# Antibody substitutions against Xenopus Protein C10

The target is Protein C10 from Xenopus tropicalis, possibly one domain of it. Its site is mostly helical, with nonpolar side chains alongside charged ones.

Target sequence: MSSLQRSAPASQNVSLPLEQVKEALGEVLNALQSPTGSARLEEARENSGNDLGKVLQLLLPAAVQIQQEVLQNYGFSPDGEGVLRFARLVKSYESQDPEIAAMSSKLKSFFLPPLPLPPHAGLSAPSS

Starting antibody Fv: VH: QITLKESGPTLVKPTQTLTLTCTVSGFSLNFYFLHWIRQPPGKALEWLGVILTEDLKSYNAAFMSRLTITKDNSKNQVVLTMNNMDPVDTATYYCARSDFLFLSVDYWGQGTLVTVSS VL: DIQMTQSPSSLSASVGDRVTITCKASQDKNIKLAWYQQKPGKAPKLLIYDASYLETGVPDRFSGSGYGTDFTFTISSLQPEDIATYFCQQASYGLFTFGQGTKLEIK

Predicted starting complex, target first:
């Protein structure tokens, strides 16, 4: 019975060189922005509304599921643990590489409802 | 460099409202949980609540009737408001940040001691 | 709400000793578990996240293990600078809870 509810964290570590982490991040971002990924995320956002519990139960898993499909190609297990191991690997490189840090920040935006922004902040105003 | 700094009064009379401000730098408030956590002298840490956005907050049930956490992204600030203070609320108050995937608090403010007495 | 029971509440050990601290959750609700060190007059410092992963810059004599409701924090060889209070923190479904803390002293 207990083995069906939750297993111990996987003991296998996946380690990728920094450049492969960038490649994997890029592919994950593309999948989240794809027509299929965007539709799945939009549905989860609508169902979550402004409830933090639902965001963590619906939106976060939807974003994780899309990542699983990509990360299998990089040796990560096809489950939530694989995505968490990837997130740890990304975290280990964030202090070393500004591009990884920027891509990680962009990835995080897909786990959240759209944020309100000031109307056209810096977009329509000339900077000169 | 990531920093969090608490500011506000250090002495409050019983029944008054406490307002503390956490000013952050070095990261975007949009992508991290911001917590308020307190520690009575010589005692354990108590989690008070967390905010991600103005619409996405969670509070410790023991405090939720008198606790409000708000956020002003334009000022890089998160504000704690706690009504009806009592001497048992004397504590060091921390603001702190967590990543929402790992839910661990990786950066803490220095804390501010708030004393509640006549 | 999930309650975290941390034990022992205090502990004395000699330099070089192996030290073990435990936290037990009242329920198994996909808990994310972290361990912190707090020295007197200082803010807490994250040591271990997601039960078993060292935060950057933390010495490898610190370790964590566990899943479900039972979590263990270990110092493999106690050093003089490890005098502090240690506590666990759980997160589940947008709620966060700290253990009561373990005050570690050196004999």
């Amino acid at each position: 019975m207990s083995s069906l509810q939750r297993s111990a964290p996987a003991s296998q570590n996946v380690s990728l060189p920094l450049e492969q982490v960038k490649e994997a991040l890029g592919e994950v971002l593309n999948a989240l922005q794809s027509p299929t990924g965007s539709a799945r995320l939009e549905e989860a956002r609508e169902n979550s509304g402004n409830d933090l519990g639902k965001v963590l139960q619906l939106l976060l898993p939807a974003a994780v599921q899309i990542q699983q499909e990509v990360l299998q190609n990089y040796g990560f297990s096809p489950d939530g643990e694989g995505v968490l191991r990837f997130a740890r690997l990304v975290k280990s490189y964030e202090s070393q590489d500004p591009e990884i840090a920027a891509m990680s920040s962009k990835l995080k935006s897909f786990f959240l409802p759209p944020l309100p922004l000031p109307p056209h902040a810096g977009l329509s105003a000339p900077s000169s | 460099q990531i920093t969090l700094k608490e500011s506000g009064p250090t002495l409050v009379k019983p029944t008054q409202t406490l307002t503390l401000t956490c000013t952050v730098s070095g990261f975007s408030l949009n992508f991290y949980f911001l917590h308020w956590i307190r520690q009575p002298p010589g005692k354990a840490l108590e989690w008070l609540g967390v905010i991600l956005t103005e619409d996405l907050k969670s509070y410790n049930a023991a405090f939720m009737s008198r606790l409000t956490i708000t956020k002003d992204n334009s000022k890089n600030q998160v504000v704690l408001t706690m009504n009806n203070m009592d001497p048992v609320d004397t504590a060091t108050y921390y603001c702190a940040r967590s990543d929402f995937l790992f839910l661990s608090v990786d950066y803490w403010g220095q804390g501010t001691l708030v004393t509640v007495s006549s | 709400d999930i309650q975290m029971t941390q034990s022992p509440s205090s502990l004395s050990a000699s330099v070089g000793d192996r030290v073990t601290i435990t936290c037990k959750a009242s329920q198994d609700k996909n808990i994310k578990l972290a361990w912190y060190q707090q020295k007197p007059g200082k803010a807490p410092k994250l040591l271990i996240y997601d039960a078993s992963y060292l935060e950057t810059g933390v010495p490898d004599r610190f370790s964590g293990s566990g899943y479900g409701t039972d979590f263990t924090f270990t110092i493999s060889s106690l050093q003089p600078e490890d005098i502090a209070t240690y506590f666990c923190q759980q997160a589940s479904y947008g709620l966060f809870t700290f253990g009561q803390g373990t005050k570690l002293e050196i004999k």

Every structure and outcome here is computed, and none has been measured in a laboratory. Binder residues carry H: for the heavy chain or L: for the light chain, numbered sequentially along each; unprefixed residues are the target's. Each variant is made from the template, the best design so far.

## Isoleucine in place of H:Leu52, glycine in place of H:Phe100, glutamine in place of L:Tyr53

H:Leu52 touches Leu112, H:Phe100 lies against Leu60, Lys108 and Phe111, and L:Tyr53 hydrogen-bonds to Arg85 and Arg88. Do these substitutions make association less stable?

Prediction: No, stability is about the same, and the template stays. The antibody shifts: isoleucine adds Leu52, glycine grazes Leu56 and Leu60, and glutamine meets Leu84. New contacts may offset the lost rings.

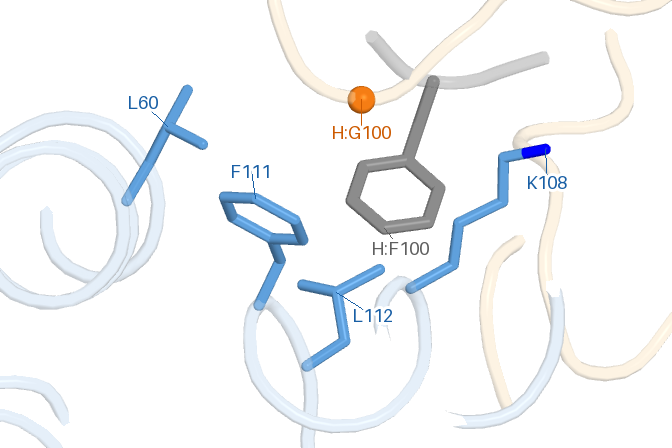
Glycine (orange) in place of H:Phe100 (gray), with target Leu60, Lys108 and Phe111 (blue). Only one of the repeated predictions is pictured each time, with dashes for its possible hydrogen bonds; the discussion ignores those that don't recur across predictions.

## Glutamine in place of H:Phe100, serine in place of H:Leu101

Both original CDR-H3 residues touch Phe111. Which binds more tightly, variant or template?

Prediction: The template does. In a shifted pose, glutamine keeps Lys108 and Phe111 but loses Leu60, while serine only brushes Leu60 and Leu84. Two polar side chains probably suit this greasy surface poorly.

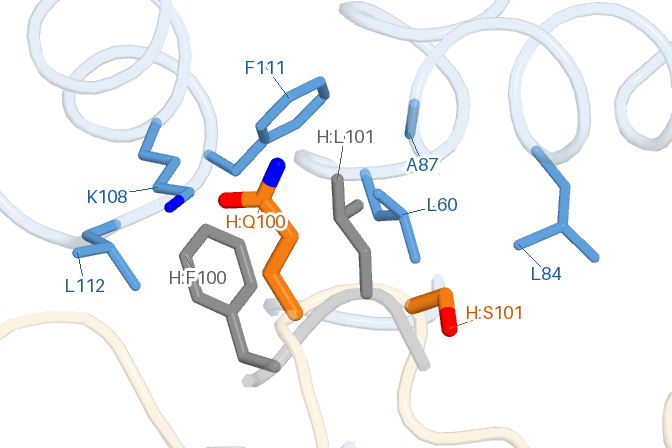
Glutamine in place of H:Phe100 and serine in place of H:Leu101, with Leu60, Leu84 and Phe111.

## Methionine in place of H:Phe100, histidine in place of L:Tyr53

The phenylalanine spans Leu60, Lys108 and Phe111; the tyrosine bonds to Arg85 and Arg88. Should we expect the binder to improve?

Prediction: Yes, improvement is expected, and both substitutions enter the template. Methionine rests on Phe111, and histidine hydrogen-bonds to Glu81. Flexible nonpolar packing, the new bond or both could be responsible.

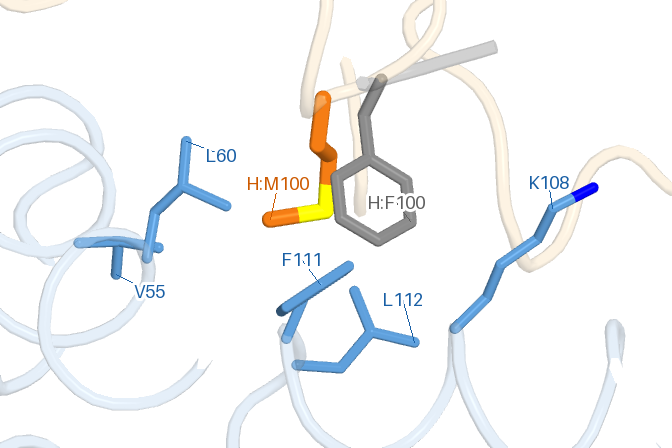
Methionine in place of H:Phe100, with Leu60, Lys108 and Phe111.

## Leucine in place of H:Phe33, proline in place of H:Glu54, leucine in place of H:Met100

H:Phe33 touches Leu52 and Leu56, H:Glu54 has no steady partner, and H:Met100 meets Phe111. How does this variant bind?

Prediction: About as well as the template, which stays. H:Leu33 keeps both partners, H:Leu100 moves to Leu60, and proline makes a backbone hydrogen bond to Ser128. Leucine apparently preserves enough nonpolar contact.

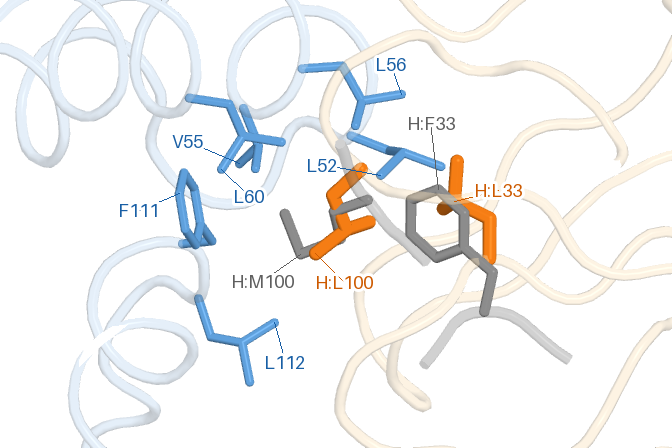
Leucines in place of H:Met100 and H:Phe33, with Leu52, Leu56, Leu60 and Phe111.

## Valine in place of H:Phe31, arginine in place of H:Met100, tyrosine in place of L:His53

H:Phe31 covers Lys108, Ser109 and Leu112, H:Met100 touches Phe111, and L:His53 bonds to Glu81. Does association become less stable?

Prediction: Yes, far less stable, so the template stays. The antibody cannot be placed reliably, leaving no contacts to interpret. A charge beside Phe111 could be costly, but no substitution is isolated.

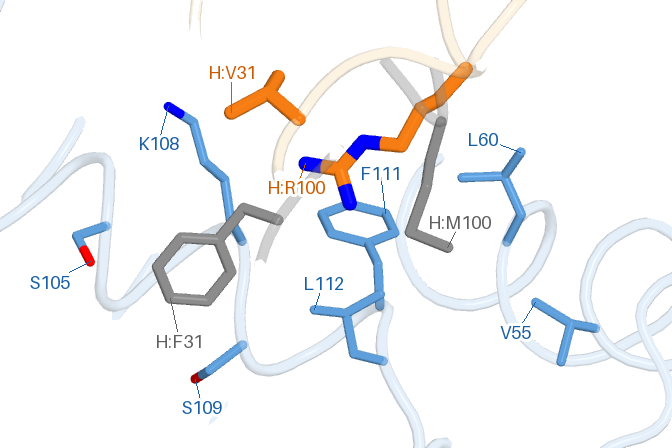
Arginine in place of H:Met100 and valine in place of H:Phe31, with Lys108, Phe111 and Leu112.

## Lysine in place of L:His53, phenylalanine in place of L:Gly94

The histidine bonds to Glu81, and the glycine skims Gly53 and Leu56. Which binds more tightly, variant or template?

Prediction: The template, by a wide margin. No trustworthy arrangement emerges, so the cause is uncertain. Phenylalanine may crowd the helix at Gly53, or lysine may fail to reproduce histidine's bonding geometry.

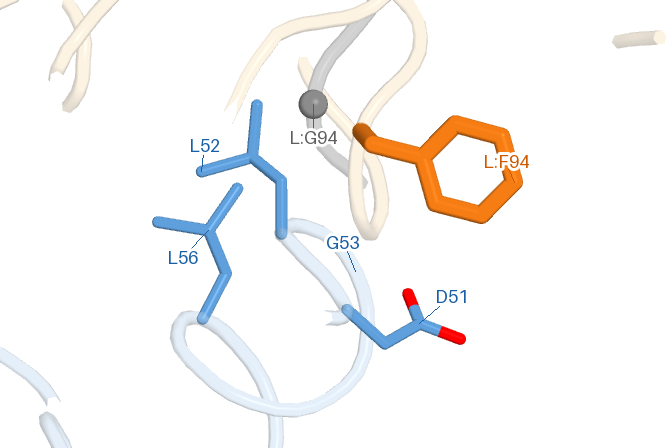
Phenylalanine in place of L:Gly94, with Leu52, Gly53 and Leu56.

## Serine in place of H:Asn30, alanine in place of L:Gly94

H:Asn30 scarcely reaches Leu112, and L:Gly94 brushes Gly53 and Leu56. Should we expect improvement?

Prediction: No, expect no meaningful change; the template stays. Serine remains marginal, while alanine meets Leu52. There seems to be room for a methyl group, with little reward.

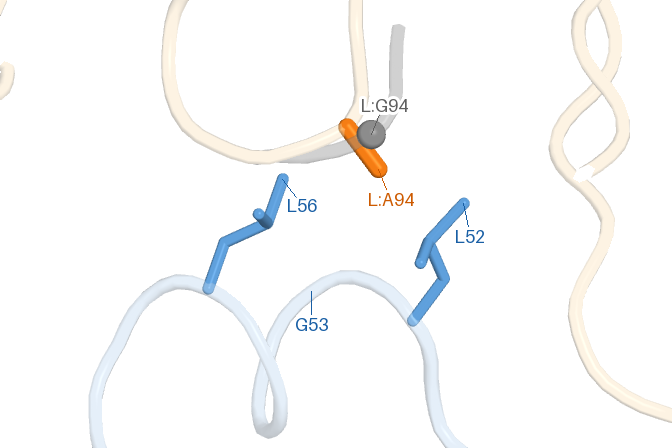
Alanine in place of L:Gly94, with Leu52, Gly53 and Leu56.

## Serine in place of L:Ile31, glycine in place of L:Tyr93

L:Ile31 has no lasting target contact, while L:Tyr93 in CDR-L3 leans on Gln57. How does binding compare with the template's?

Prediction: It is tighter, and both substitutions are carried forward. Serine stays clear of the target and glycine grazes Gly53, but H:Met100 gains Lys108 and Leu112, and H:Phe102 gains Arg88. Trimming the light chain may let CDR-H3 settle better.

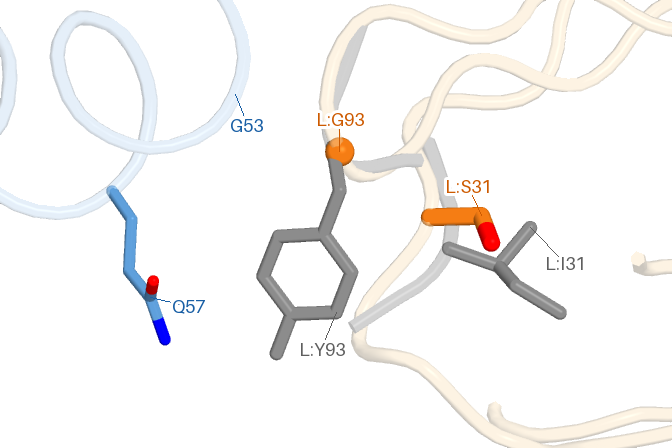
Glycine in place of L:Tyr93 and serine in place of L:Ile31, with Gly53 and Gln57.

## Tyrosine in place of L:Ser92, alanine in place of L:Gly94, tryptophan in place of L:Phe96

Of these CDR-L3 residues, only the glycine reaches the target, skimming Leu52, Gly53 and Leu56. Is association destabilized?

Prediction: No, stability is similar, and the template stays. Tyrosine brushes Gln57, alanine touches Leu52, and tryptophan finds no steady partner. The added bulk probably buries little target surface.

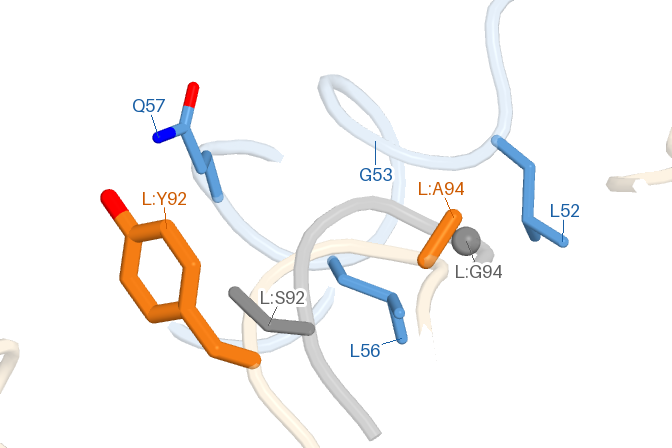
Alanine in place of L:Gly94 and tyrosine in place of L:Ser92, with Leu52 and Gln57.

## Leucine in place of H:Phe31, tyrosine in place of L:His53, alanine in place of L:Gly94

H:Phe31 covers Ser105, Lys108, Ser109 and Leu112, L:His53 bonds to Glu81, and L:Gly94 skims the Leu52 helix. Which binds more tightly, variant or template?

Prediction: The template does. Leucine loses Ser109, alanine meets Leu52, and tyrosine touches Glu81 without hydrogen bonding. That missing bond may matter, although H:Tyr32 also loses one to Lys108.

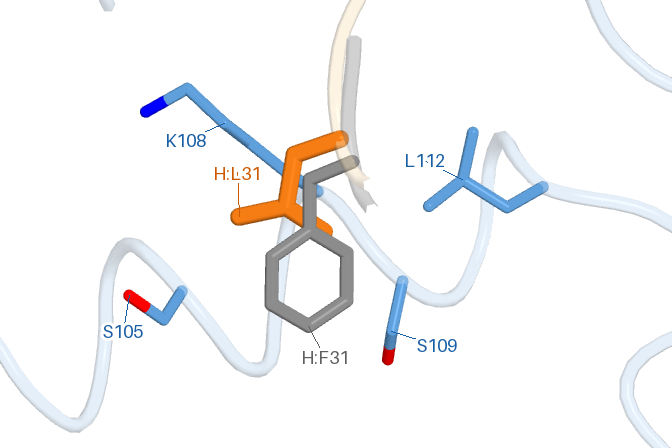
Leucine in place of H:Phe31, with Ser105, Lys108, Ser109 and Leu112.

## Leucines in place of H:Phe31 and H:Phe33, tryptophan in place of L:Phe96

In CDR-H1, H:Phe31 touches Ser105, Lys108, Ser109 and Leu112, and H:Phe33 touches Leu52 and Leu56. L:Phe96 lacks a steady partner. Should the binder improve?

Prediction: Yes, improvement is expected, and all three join the template. H:Leu31 releases Leu112 and H:Leu33 releases Leu56, which tryptophan now grazes. H:Asp99 gains a salt bridge to Lys108, perhaps because smaller side chains let the loops readjust. Individual contributions remain unresolved.

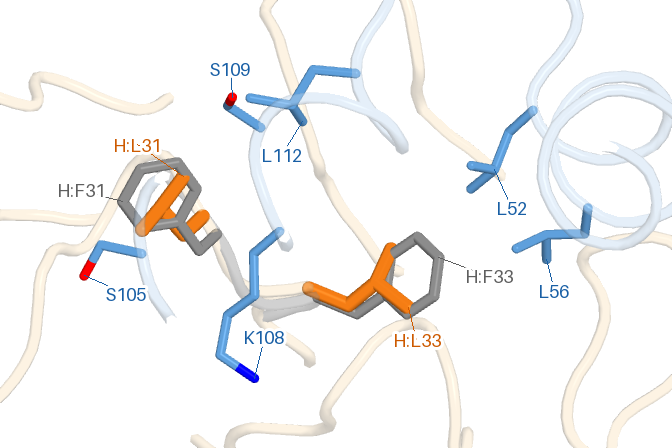
Leucines in place of H:Phe31 and H:Phe33, with Leu52, Ser105, Lys108 and Ser109.

## Isoleucine in place of H:Leu101, tryptophan in place of L:Tyr49

H:Leu101 sits against Val83 and Leu84, and framework residue L:Tyr49 hydrogen-bonds to Arg88. Does association become less stable?

Prediction: No, it is about as stable, and the template stays. Isoleucine touches Leu60, Leu84 and Ala87, while tryptophan rests on Arg88 without the bond. Similar nonpolar packing may sustain the interface.

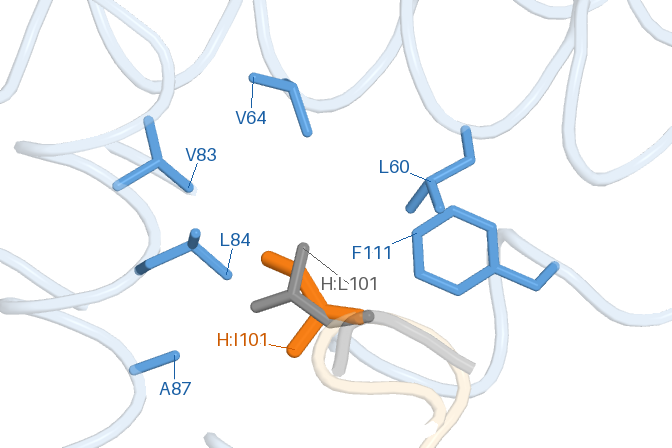
Isoleucine in place of H:Leu101, with Leu60, Val83, Leu84 and Ala87.

## Tryptophan in place of H:Leu101, valine in place of L:Gly94

The leucine contacts Val83 and Leu84; the glycine brushes Gly53 and Leu56. Which binds more tightly, variant or template?

Prediction: The template, by far. Tryptophan reaches Val64, Gln67, Val83 and Phe111, and valine meets Leu52, but the H:Asp99 salt bridge to Lys108 disappears. Bulk at either position may push the loops out of alignment.

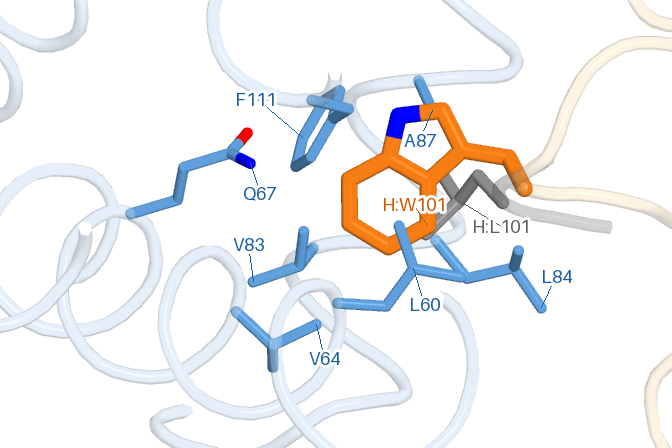
Tryptophan in place of H:Leu101, with Val64, Gln67, Val83 and Phe111.

## Glutamate in place of H:Asp55, arginine in place of H:Leu103, alanine in place of L:Gly94

H:Asp55 grazes Asn50, H:Leu103 rests on Leu56, and L:Gly94 skims Gly53 and Leu56. Should we expect improvement?

Prediction: No, expect little change; the template stays. Glutamate remains marginal, alanine touches Leu52, and arginine hydrogen-bonds to the Leu56 backbone, possibly compensating for lost packing.

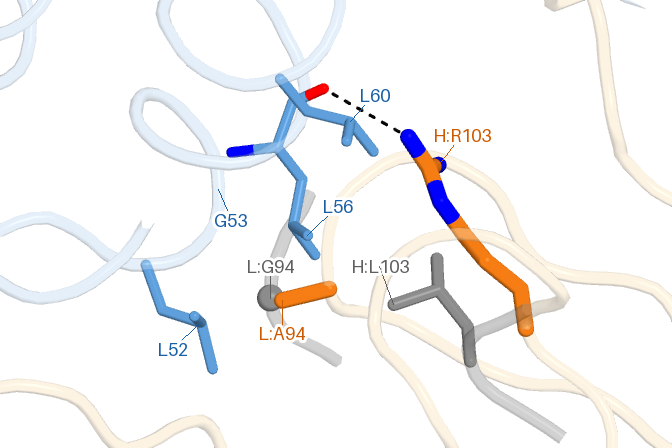
Alanine in place of L:Gly94 and arginine in place of H:Leu103, with Leu52 and Leu56.

## Tyrosines in place of H:Asp55 and H:Leu103, asparagine in place of L:Gly94

H:Leu103 contacts Leu56, whereas H:Asp55 only brushes Asn50, and L:Gly94 brushes Gly53 and Leu56. How does this variant bind?

Prediction: Much like the template, which stays. H:Tyr55 reaches Pro116, H:Tyr103 meets Leu60, and asparagine touches Leu52 and Gly53. The contacts do not explain why this extra packing brings no gain.

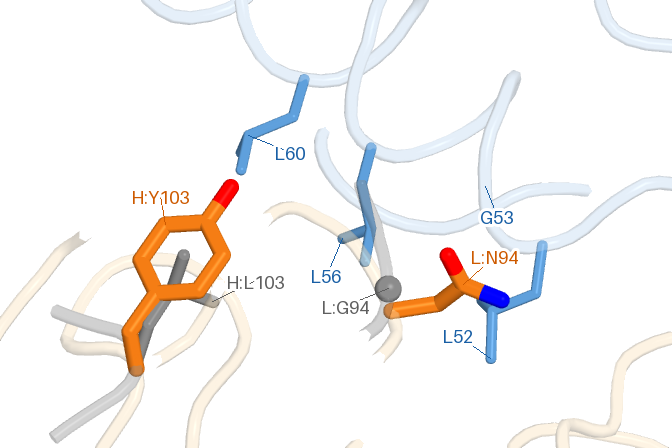
Asparagine in place of L:Gly94 and tyrosine in place of H:Leu103, with Leu52, Gly53 and Leu60.

## Isoleucine in place of H:Lys57, valine in place of H:Ser58

Both original CDR-H2 residues lightly touch Leu52. Do the substitutions make association less stable?

Prediction: Yes, it becomes less stable, and the template stays. Valine presses against Leu52, isoleucine has no steady contact, and L:Thr56 loses its bond to Arg88. Adjacent beta-branched residues might alter the loop, though local contacts offer no clear cause.

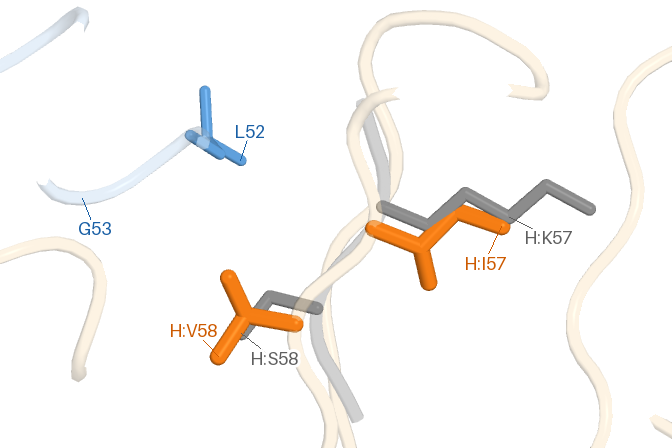
Valine in place of H:Ser58 and isoleucine in place of H:Lys57, with Leu52 and Gly53.

## The final design and what the target favors

The best design carries H:Leu31, H:Leu33, H:Met100, L:Ser31, L:His53, L:Gly93 and L:Trp96. It is predicted to bind far better than the start, with a confidently modelled interface.

Final sequence: VH: QITLKESGPTLVKPTQTLTLTCTVSGFSLNLYLLHWIRQPPGKALEWLGVILTEDLKSYNAAFMSRLTITKDNSKNQVVLTMNNMDPVDTATYYCARSDMLFLSVDYWGQGTLVTVSS VL: DIQMTQSPSSLSASVGDRVTITCKASQDKNSKLAWYQQKPGKAPKLLIYDASHLETGVPDRFSGSGYGTDFTFTISSLQPEDIATYFCQQASGGLWTFGQGTKLEIK

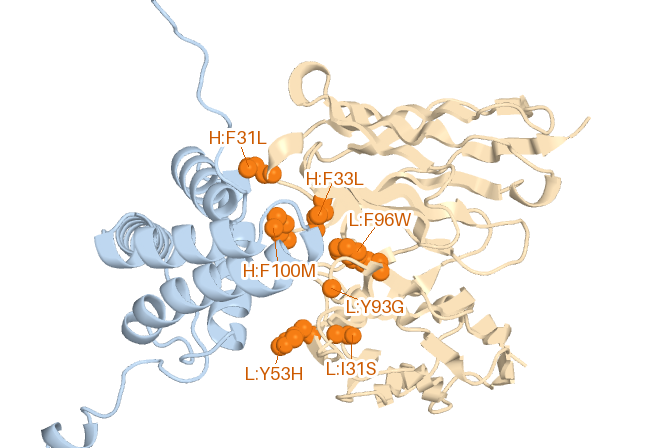
The final complex, with the target pale blue, the binder pale orange and substituted side chains as orange spheres.

The predictions favor a nonpolar core: H:Met100 on Leu56 and Phe111, H:Leu101 on Val83 and Leu84, and H:Phe102 on Leu84, Ala87 and Arg88. Medium-sized aliphatic side chains also suit its surroundings, with H:Leu33, H:Leu52 and H:Leu56 gathering around target Leu52, and H:Leu31 lying along the Lys108 helix.

Matched polar partners complete the favored interface. L:His53 hydrogen-bonds to Glu81, H:Asp99 pairs with Lys108, and L:Glu55, L:Tyr49 and L:Thr56 hold Arg88. Small residues are favored jointly at L:31 and L:93, whereas H:55 and H:103 tolerate varied chemistry.

Because the substitutions come in groups, the cautions are inferences. The predictions disfavor polar or charged replacements at H:100 and H:101, tryptophan at H:101, phenylalanine or valine at L:94, tyrosine or lysine in place of L:His53, and paired beta-branched residues at H:57 and H:58.